# Swaps in a minibinder against a probable chorismate pyruvate-lyase

The starting design was a 93-residue minibinder that laid its sheet against a probable chorismate pyruvate-lyase from the Alteromonas/Salinimonas group. All complexes were modelled, and the binding outcomes drawn from them are predictions, not measurements.

Target sequence: MELIFPYAHGVQVQWHPAHEVTIDNPVLRHWLLDTGSLTERLQECCNTLTVNRLGQGDAPLYANEKRWLPDNPATRWQVREVLLCAETAPWVFARSVLPQSLVDGELANLGSQPLGKRLFNDERFVRSEFELCEVPAHAFCFHDTAPAQGTLWGRRSRFHLQHDYIIVAEVFLAGSPAYESR

Starting binder: GDEKIEIYELEDGIFAKYTFIAKEGENYPKIGAFLFRDDDGEEFAVLQYYNKETNKVTLTLPNLSPKILKKFLEDPKKFFKEVKKVILEYLSQ

Predicted complex (target, then binder):
Amino acid sequence: MELIFPYAHGVQVQWHPAHEVTIDNPVLRHWLLDTGSLTERLQECCNTLTVNRLGQGDAPLYANEKRWLPDNPATRWQVREVLLCAETAPWVFARSVLPQSLVDGELANLGSQPLGKRLFNDERFVRSEFELCEVPAHAFCFHDTAPAQGTLWGRRSRFHLQHDYIIVAEVFLAGSPAYESR
Amino acid sequence: GDEKIEIYELEDGIFAKYTFIAKEGENYPKIGAFLFRDDDGEEFAVLQYYNKETNKVTLTLPNLSPKILKKFLEDPKKFFKEVKKVILEYLSQ
């Protein structure tokens, strides 16, 4: 057996336009549909928010990502996967699909900085409407306890700048503010 | 001692977990996620957590395909030890 690339496994998910999904919990609905900076929203809920980079590099894309991107074999893509952690707790898993040209240029010094904050603060990027999904909670167990049961919620959008496209997907992890009753 | 393997039957598959104490000289990140491919081209994920306070490492196989599950169940301990070896080789680069 061999290690292909150190990033989270590809969970087969079905994405649905947000308007086709009913979210009864208003707190969860707010977190899933807020078009603001997720990083800034999370920071308001904790003292220290950090980025734990799981991996970034040349990696296979999912079929549901390929359908969202131009079908140009000359275009090279990078996958970036991170956890947004409040003190010691992972709150959000984020997966981004980035064109290599953007990684070599405007995002060259991103490192462990939050991608979503960078994209939100740049008015040149036009964001698509959100799509939502449910994922098995056990597939996103980043702790040493027994596996969580049930599902977690994820969202994605596509950012567009001229001919560049970026997919950003986020899964709200167990224990994050998105699942609080308030 | 503190080494154990746990296997959970979930509604939609098998979740497996290997817990052990990190040896001197082994350096694990707090959280890791790794994509593996076996010799037959089947892909599977490994999630990794390291608790610095207890020095415990957890590796999880969050949802095994039928082909990977068959290989895993033949010898779960051997399977996890191979996974651990590959992760450590990667982390040492």
């Amino acid at each position: 057996m061999e290690l292909i690339f150190p990033y989270a496994h590809g969970v087969q998910v079905q994405w649905h336009p947000a308007h086709e999904v009913t979210i009864d919990n208003p707190v969860l609905r707010h977190w899933l549909l807020d078009t603001g900076s997720l990083t800034e929203r999370l920071q308001e809920c904790c003292n220290t928010l950090t980025v734990n980079r799981l991996g970034q590099g040349d990696a296979p894309l999912y079929a549901n990502e390929k359908r969202w991107l131009p079908d140009n074999p000359a275009t090279r893509w990078q996958v970036r996967e991170v956890l947004l952690c409040a003190e010691t707790a992972p709150w959000v898993f984020a997966r981004s699909v980035l064109p290599q040209s953007l990684v070599d240029g405007e995002l060259a010094n991103l490192g462990s900085q939050p991608l979503g904050k960078r994209l939100f603060n740049d008015e040149r990027f036009v964001r698509s409407e959100f799509e939502l999904c449910e994922v098995p909670a056990h597939a996103f167990c980043f702790h040493d306890t027994a596996p969580a049961q049930g599902t977690l919620w994820g969202r994605r959008s596509r950012f567009h700048l001229q001919h560049d496209y970026i997919i950003v997907a986020e899964v709200f992890l167990a224990g994050s503010p998105a699942y609080e009753s308030r | 001692g503190d080494e154990k393997i746990e296997i959970y039957e979930l509604e939609d598959g098998i979740f497996a977990k290997y817990t052990f104490i990190a040896k001197e000289g082994e350096n694990y990140p707090k959280i890791g996620a790794f994509l593996f491919r076996d010799d037959d081209g089947e892909e599977f994920a490994v999630l990794q957590y390291y608790n610095k306070e207890t020095n415990k490492v957890t590796l999880t196989l969050p949802n095994l395909s039928p082909k990977i599950l068959k290989k895993f169940l033949e010898d779960p301990k051997k399977f996890f030890k191979e996974v651990k070896k590959v992760i450590l080789e990667y982390l040492s680069q």

The binder's third strand paired with the target's N-terminal strand through backbone hydrogen bonds from Ala33, Leu35 and Arg37. Binder Phe34, Phe36, Phe44 and the second helix gathered around target Met1 and Leu3. Elsewhere, the binder's sheet and loops met the target stretch from His138 to Pro147.

## Isoleucine 31 to lysine

Swapping isoleucine 31 to lysine seemed to leave predicted affinity far lower. On the third strand, the isoleucine had rested against target Leu83 and Phe142, whereas the mutant could not be placed reliably. That greasy patch probably had no way to accommodate a charge. The starting design remained the incumbent.

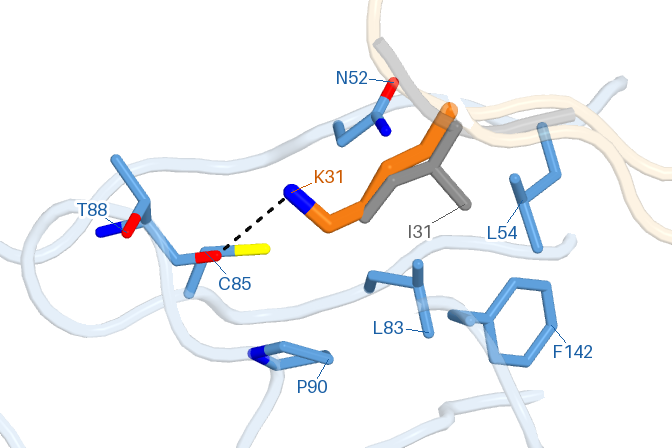
Isoleucine 31 to lysine, with the old side chain gray, the new one orange, and target residues including Leu83 and Phe142 blue. The close-ups each come from a single predicted structure, whose polar contacts are dashed; the description keeps to bonds found in a majority of the models.

## Proline 62 to glutamate

After proline 62 to glutamate, the binder showed a predicted loss in affinity relative to the incumbent. This loop proline had touched target Ala139 and hydrogen-bonded through its backbone to target His138. Glutamate still bonded to the histidine but gave up the packing, and perhaps loosened the loop.

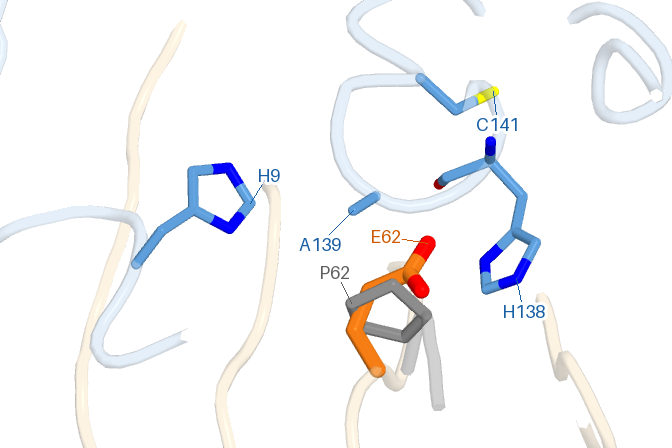
Proline 62 to glutamate, near target His138 and Ala139.

## Alanine 33 to leucine and arginine 37 to phenylalanine

Together, alanine 33 to leucine and arginine 37 to phenylalanine badly hurt predicted binding. The alanine had nestled against target Tyr7 and Leu54, and the arginine had formed a salt bridge with target Glu2. No dependable complex emerged. Crowding or lost charge could have disrupted the strand pairing, but the two effects could not be separated.

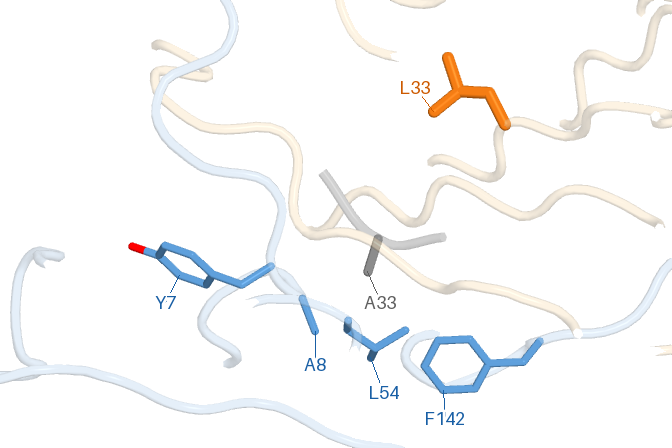
Alanine 33 to leucine, overlaid on the earlier design's pose near target Tyr7 and Leu54.

## Leucine 35 to lysine and glutamate 43 to leucine

Leucine 35 to lysine with glutamate 43 to leucine appeared to leave computed affinity about where it was. Both original residues had leaned on target Ile4. Lysine kept that contact and reached target Tyr7 and Ala8, but lost a backbone bond to target Phe5. The new leucine, on the fourth strand, only grazed Ile4. Gains and losses may have cancelled, and neither swap was kept.

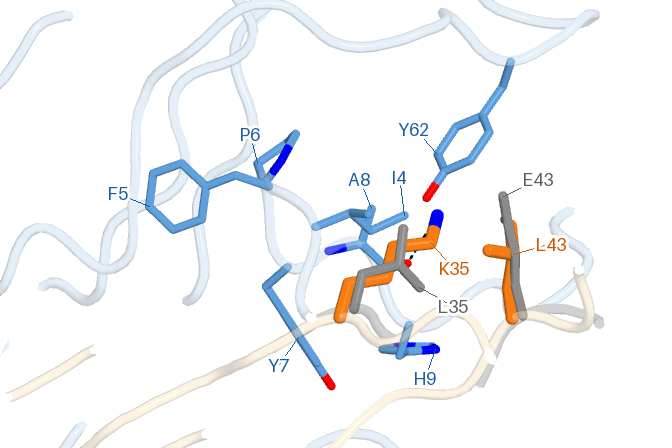
Leucine 35 to lysine and glutamate 43 to leucine, near target Ile4, Tyr7 and Ala8.

## Phenylalanine 15 to tyrosine

After phenylalanine 15 to tyrosine, modelled affinity was roughly level with the incumbent's. The second-strand ring still met target His138 and Pro147, though no longer Cys141. The hydroxyl found no hydrogen-bond partner on the target, and the incumbent stayed.

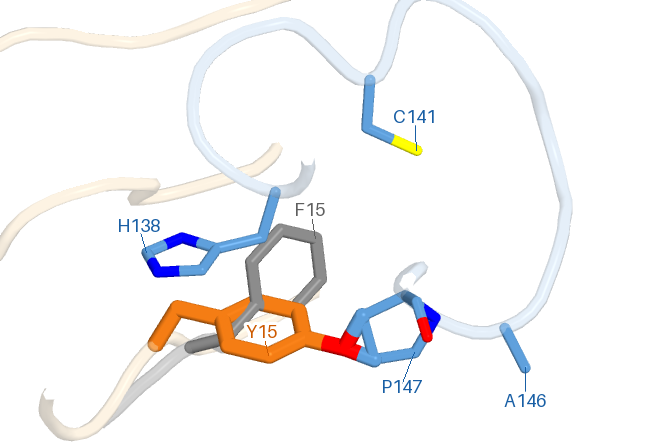
Phenylalanine 15 to tyrosine, near target His138, Cys141 and Pro147.

## Arginine 37 to tyrosine

The arginine 37 to tyrosine swap severely hurt predicted binding. Arginine had held target Glu2 by both backbone and side chain while lying against target Ile4. With tyrosine, the binder's placement became uncertain. A rigid, neutral ring seemed a poor match beside the acidic residue.

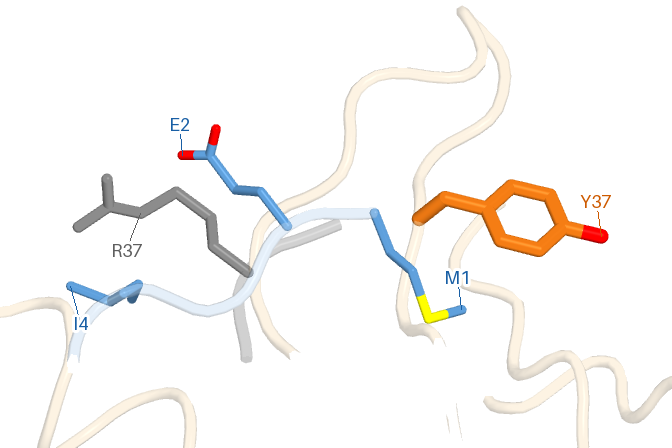
Arginine 37 to tyrosine, overlaid on the earlier design's pose near target Glu2 and Ile4.

## Arginine 37 to lysine

Arginine 37 to lysine seemed to leave predicted affinity essentially unchanged. The backbone bond to target Glu2 survived, while the salt bridge and the contact with target Ile4 did not. The bridge itself thus looked dispensable, and a flexible, positive side chain may have sufficed. Arginine was retained.

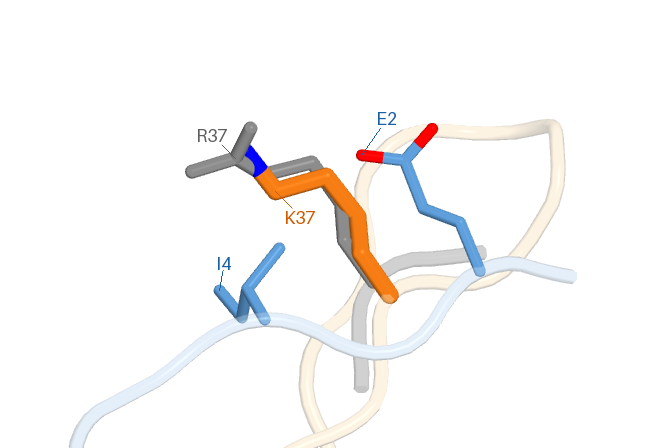
Arginine 37 to lysine, beside target Glu2 and Ile4.

## Alanine 33 to tyrosine and arginine 37 to methionine

After alanine 33 to tyrosine and arginine 37 to methionine, the binder showed a large predicted loss against the incumbent. The original residues had fastened the paired strand at target Tyr7 and Glu2, and the mutant had no convincing binding mode. Added bulk at one end and lost charge at the other were both plausible causes.

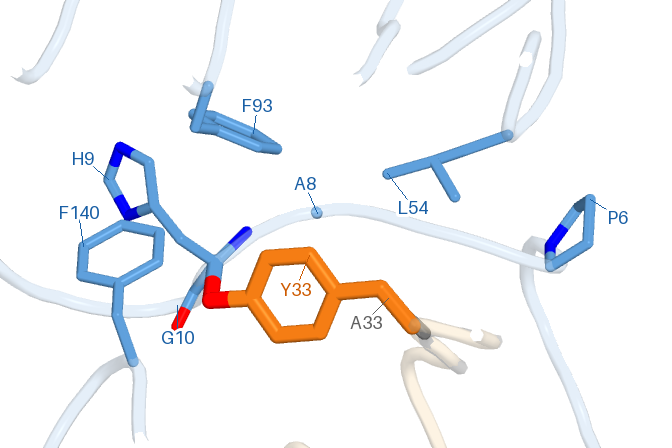
Alanine 33 to tyrosine, near target Leu54, Phe93 and Phe140.

## Alanine 33 to aspartate

The alanine 33 to aspartate swap hurt modelled binding. Aspartate kept the backbone bond to target Tyr7 and added bonds to the backbone of target Ala8 and His9. However, it left target Leu54 and came close to target Glu81, where repulsion may have outweighed the new bonds.

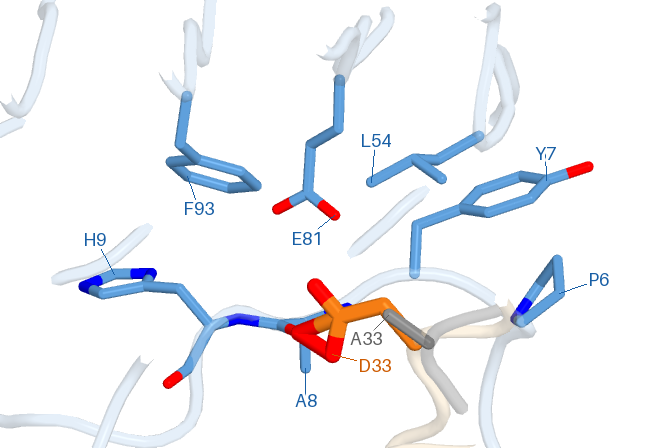
Alanine 33 to aspartate, near target Ala8, His9 and Glu81.

## Aspartate 2 to lysine and alanine 45 to arginine

Aspartate 2 to lysine with alanine 45 to arginine appeared to leave predicted affinity higher. Binder position 2, in a loop, had no lasting target contact either way. On the fourth strand, alanine had only brushed target His9, while arginine bonded to the backbone of target Tyr7 and His9 and lay against Tyr7 and Ala139. Binder Ile31 and Asn63 also gained hydrogen bonds, although Leu10 and Phe15 lost some packing. Arginine's reach offered an explanation, but neither swap was tested alone. Both entered the new incumbent.

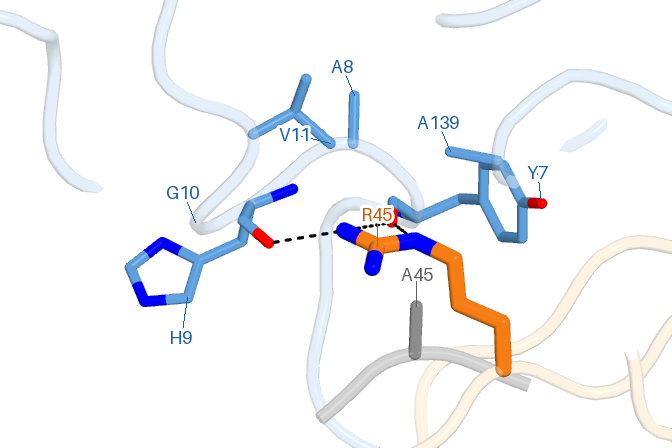
Alanine 45 to arginine, near target Tyr7, His9 and Ala139.

## Phenylalanine 34 to isoleucine

After phenylalanine 34 to isoleucine, computed affinity fell far below the incumbent's. Either side chain touched target Leu3, but hydrogen bonds from binder Ile31, Arg45 and Asn63 to target Asn52, Tyr7 and His138, respectively, disappeared as packing grew elsewhere. The ring may have helped set the sheet's position.

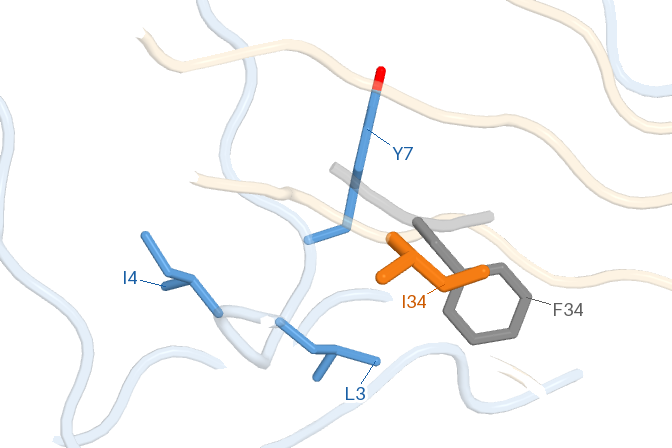
Phenylalanine 34 to isoleucine, near target Leu3.

## Alanine 33 to tryptophan

The alanine 33 to tryptophan swap greatly hurt predicted binding. Alanine had been touching target Tyr7, Leu54 and Phe142. Tryptophan exchanged Tyr7 for target Phe93 and Phe140, while binder Leu47 lost target Tyr7 and Cys141. The large ring probably reached its hydrophobic partners by displacing its neighbours.

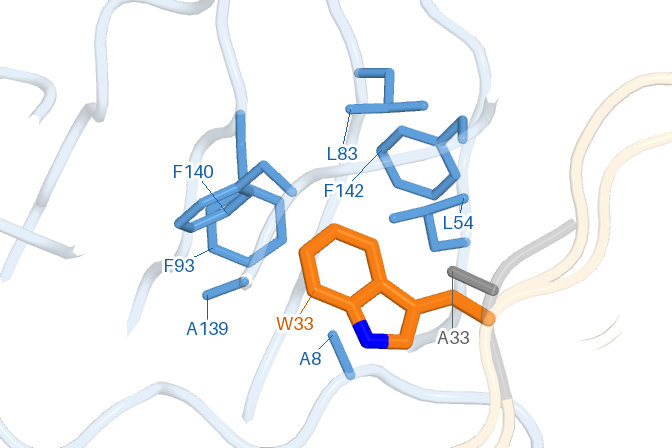
Alanine 33 to tryptophan, among target Leu54, Phe93, Phe140 and Phe142.

## Phenylalanine 36 to tryptophan

Phenylalanine 36 to tryptophan seemed to leave modelled affinity much lower. Both rings met target Met1 and Leu3, so the local contacts did not explain the drop. Binder Ile31 and Asn63 again lost their hydrogen bonds, suggesting a wider shift.

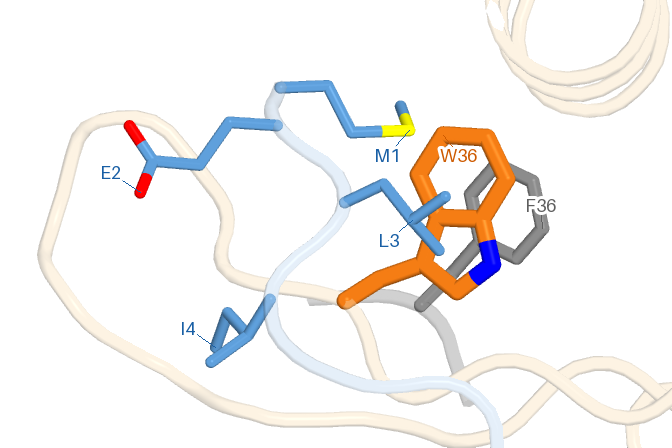
Phenylalanine 36 to tryptophan, near target Met1 and Leu3.

## Glutamate 6 to asparagine

After glutamate 6 to asparagine, the binder showed a predicted gain in affinity over the incumbent. Neither residue at this first-strand position held a steady contact with the target, leaving the gain unexplained. The swap was carried forward.

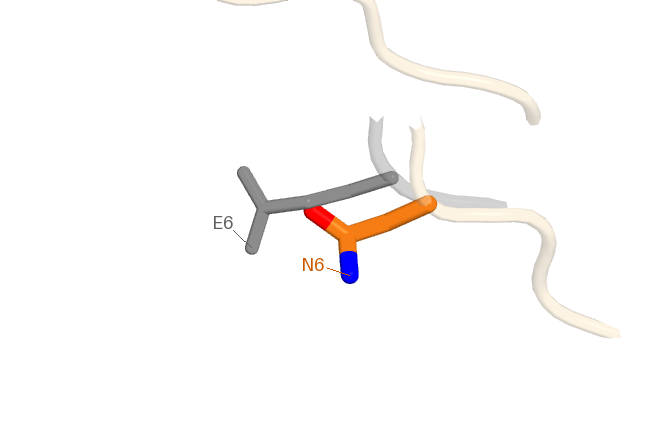
Glutamate 6 to asparagine, with no target residue near enough to draw.

## Phenylalanine 15 to valine

The phenylalanine 15 to valine swap helped predicted binding. In the incumbent the ring had touched only target Pro147, whereas valine also met His138. Binder Asp12 and Thr19 gained hydrogen bonds to target His138 and Asp144, respectively, and binder Leu10 reached target Gln149. A smaller, strand-favoring residue may have let the sheet settle closer. This mutant became the incumbent.

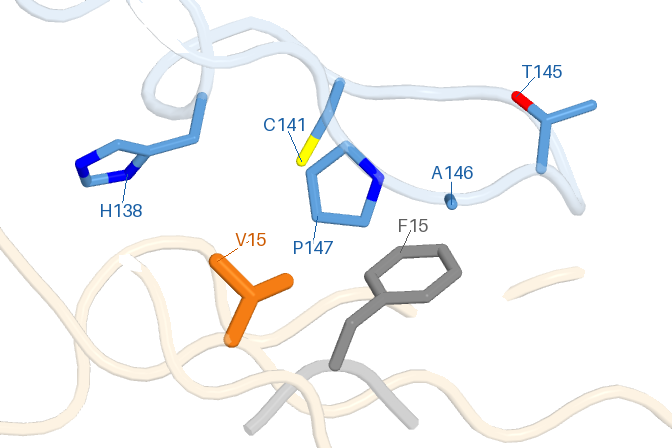
Phenylalanine 15 to valine, near target His138 and Pro147.

## Valine 15 to threonine

Valine 15 to threonine appeared to leave computed affinity lower. Threonine kept target Pro147 but lost His138, and binder Lys4 lost a salt bridge to target Asp144, although binder Ile31 and Asn63 regained hydrogen bonds. Since the two side chains are similar in shape, the site probably preferred a methyl to a hydroxyl this near the backbone.

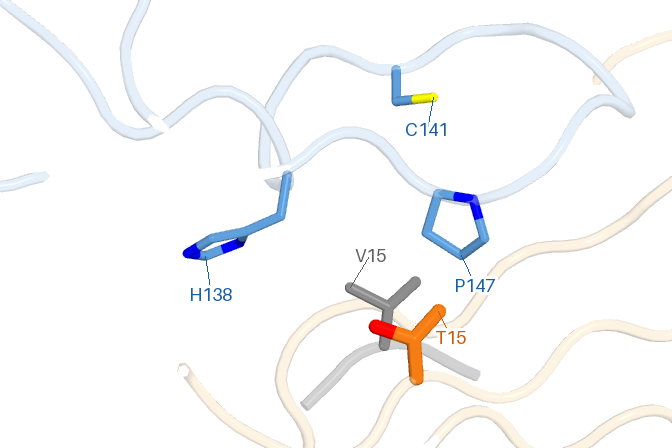
Valine 15 to threonine, near target His138, Cys141 and Pro147.

## The final design and what the target wants

The best design combined aspartate 2 to lysine, glutamate 6 to asparagine, phenylalanine 15 to valine and alanine 45 to arginine. It was predicted to bind far better than the start, with a confidently modelled interface.

Final binder: GKEKINIYELEDGIVAKYTFIAKEGENYPKIGAFLFRDDDGEEFRVLQYYNKETNKVTLTLPNLSPKILKKFLEDPKKFFKEVKKVILEYLSQ

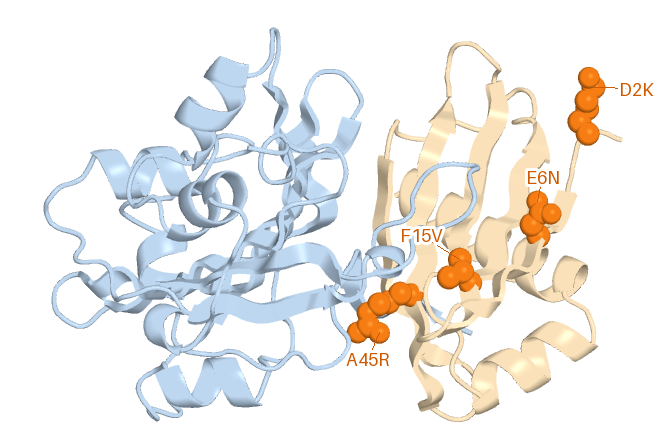
The final complex, with the target pale blue, the binder pale orange and the changed side chains as orange spheres.

The predictions favored a binder whose third strand paired with the target's N-terminus and fitted it closely: hydrophobic Ile31, small Ala33, phenylalanines at 34 and 36, and arginine or lysine at 37. Near target His138, they favored compact, nonpolar Val15 and the loop's Pro62. Binder Arg45, reaching toward target Tyr7, was supported only together with Lys2, and Asn6 helped without an evident contact.

They disfavored lysine at binder position 31, a bulky or acidic residue at 33, isoleucine at 34, tryptophan at 36, tyrosine at 37, threonine at 15 and glutamate at 62. Extra contacts at one position were no assurance of better predicted binding when the surrounding fit suffered.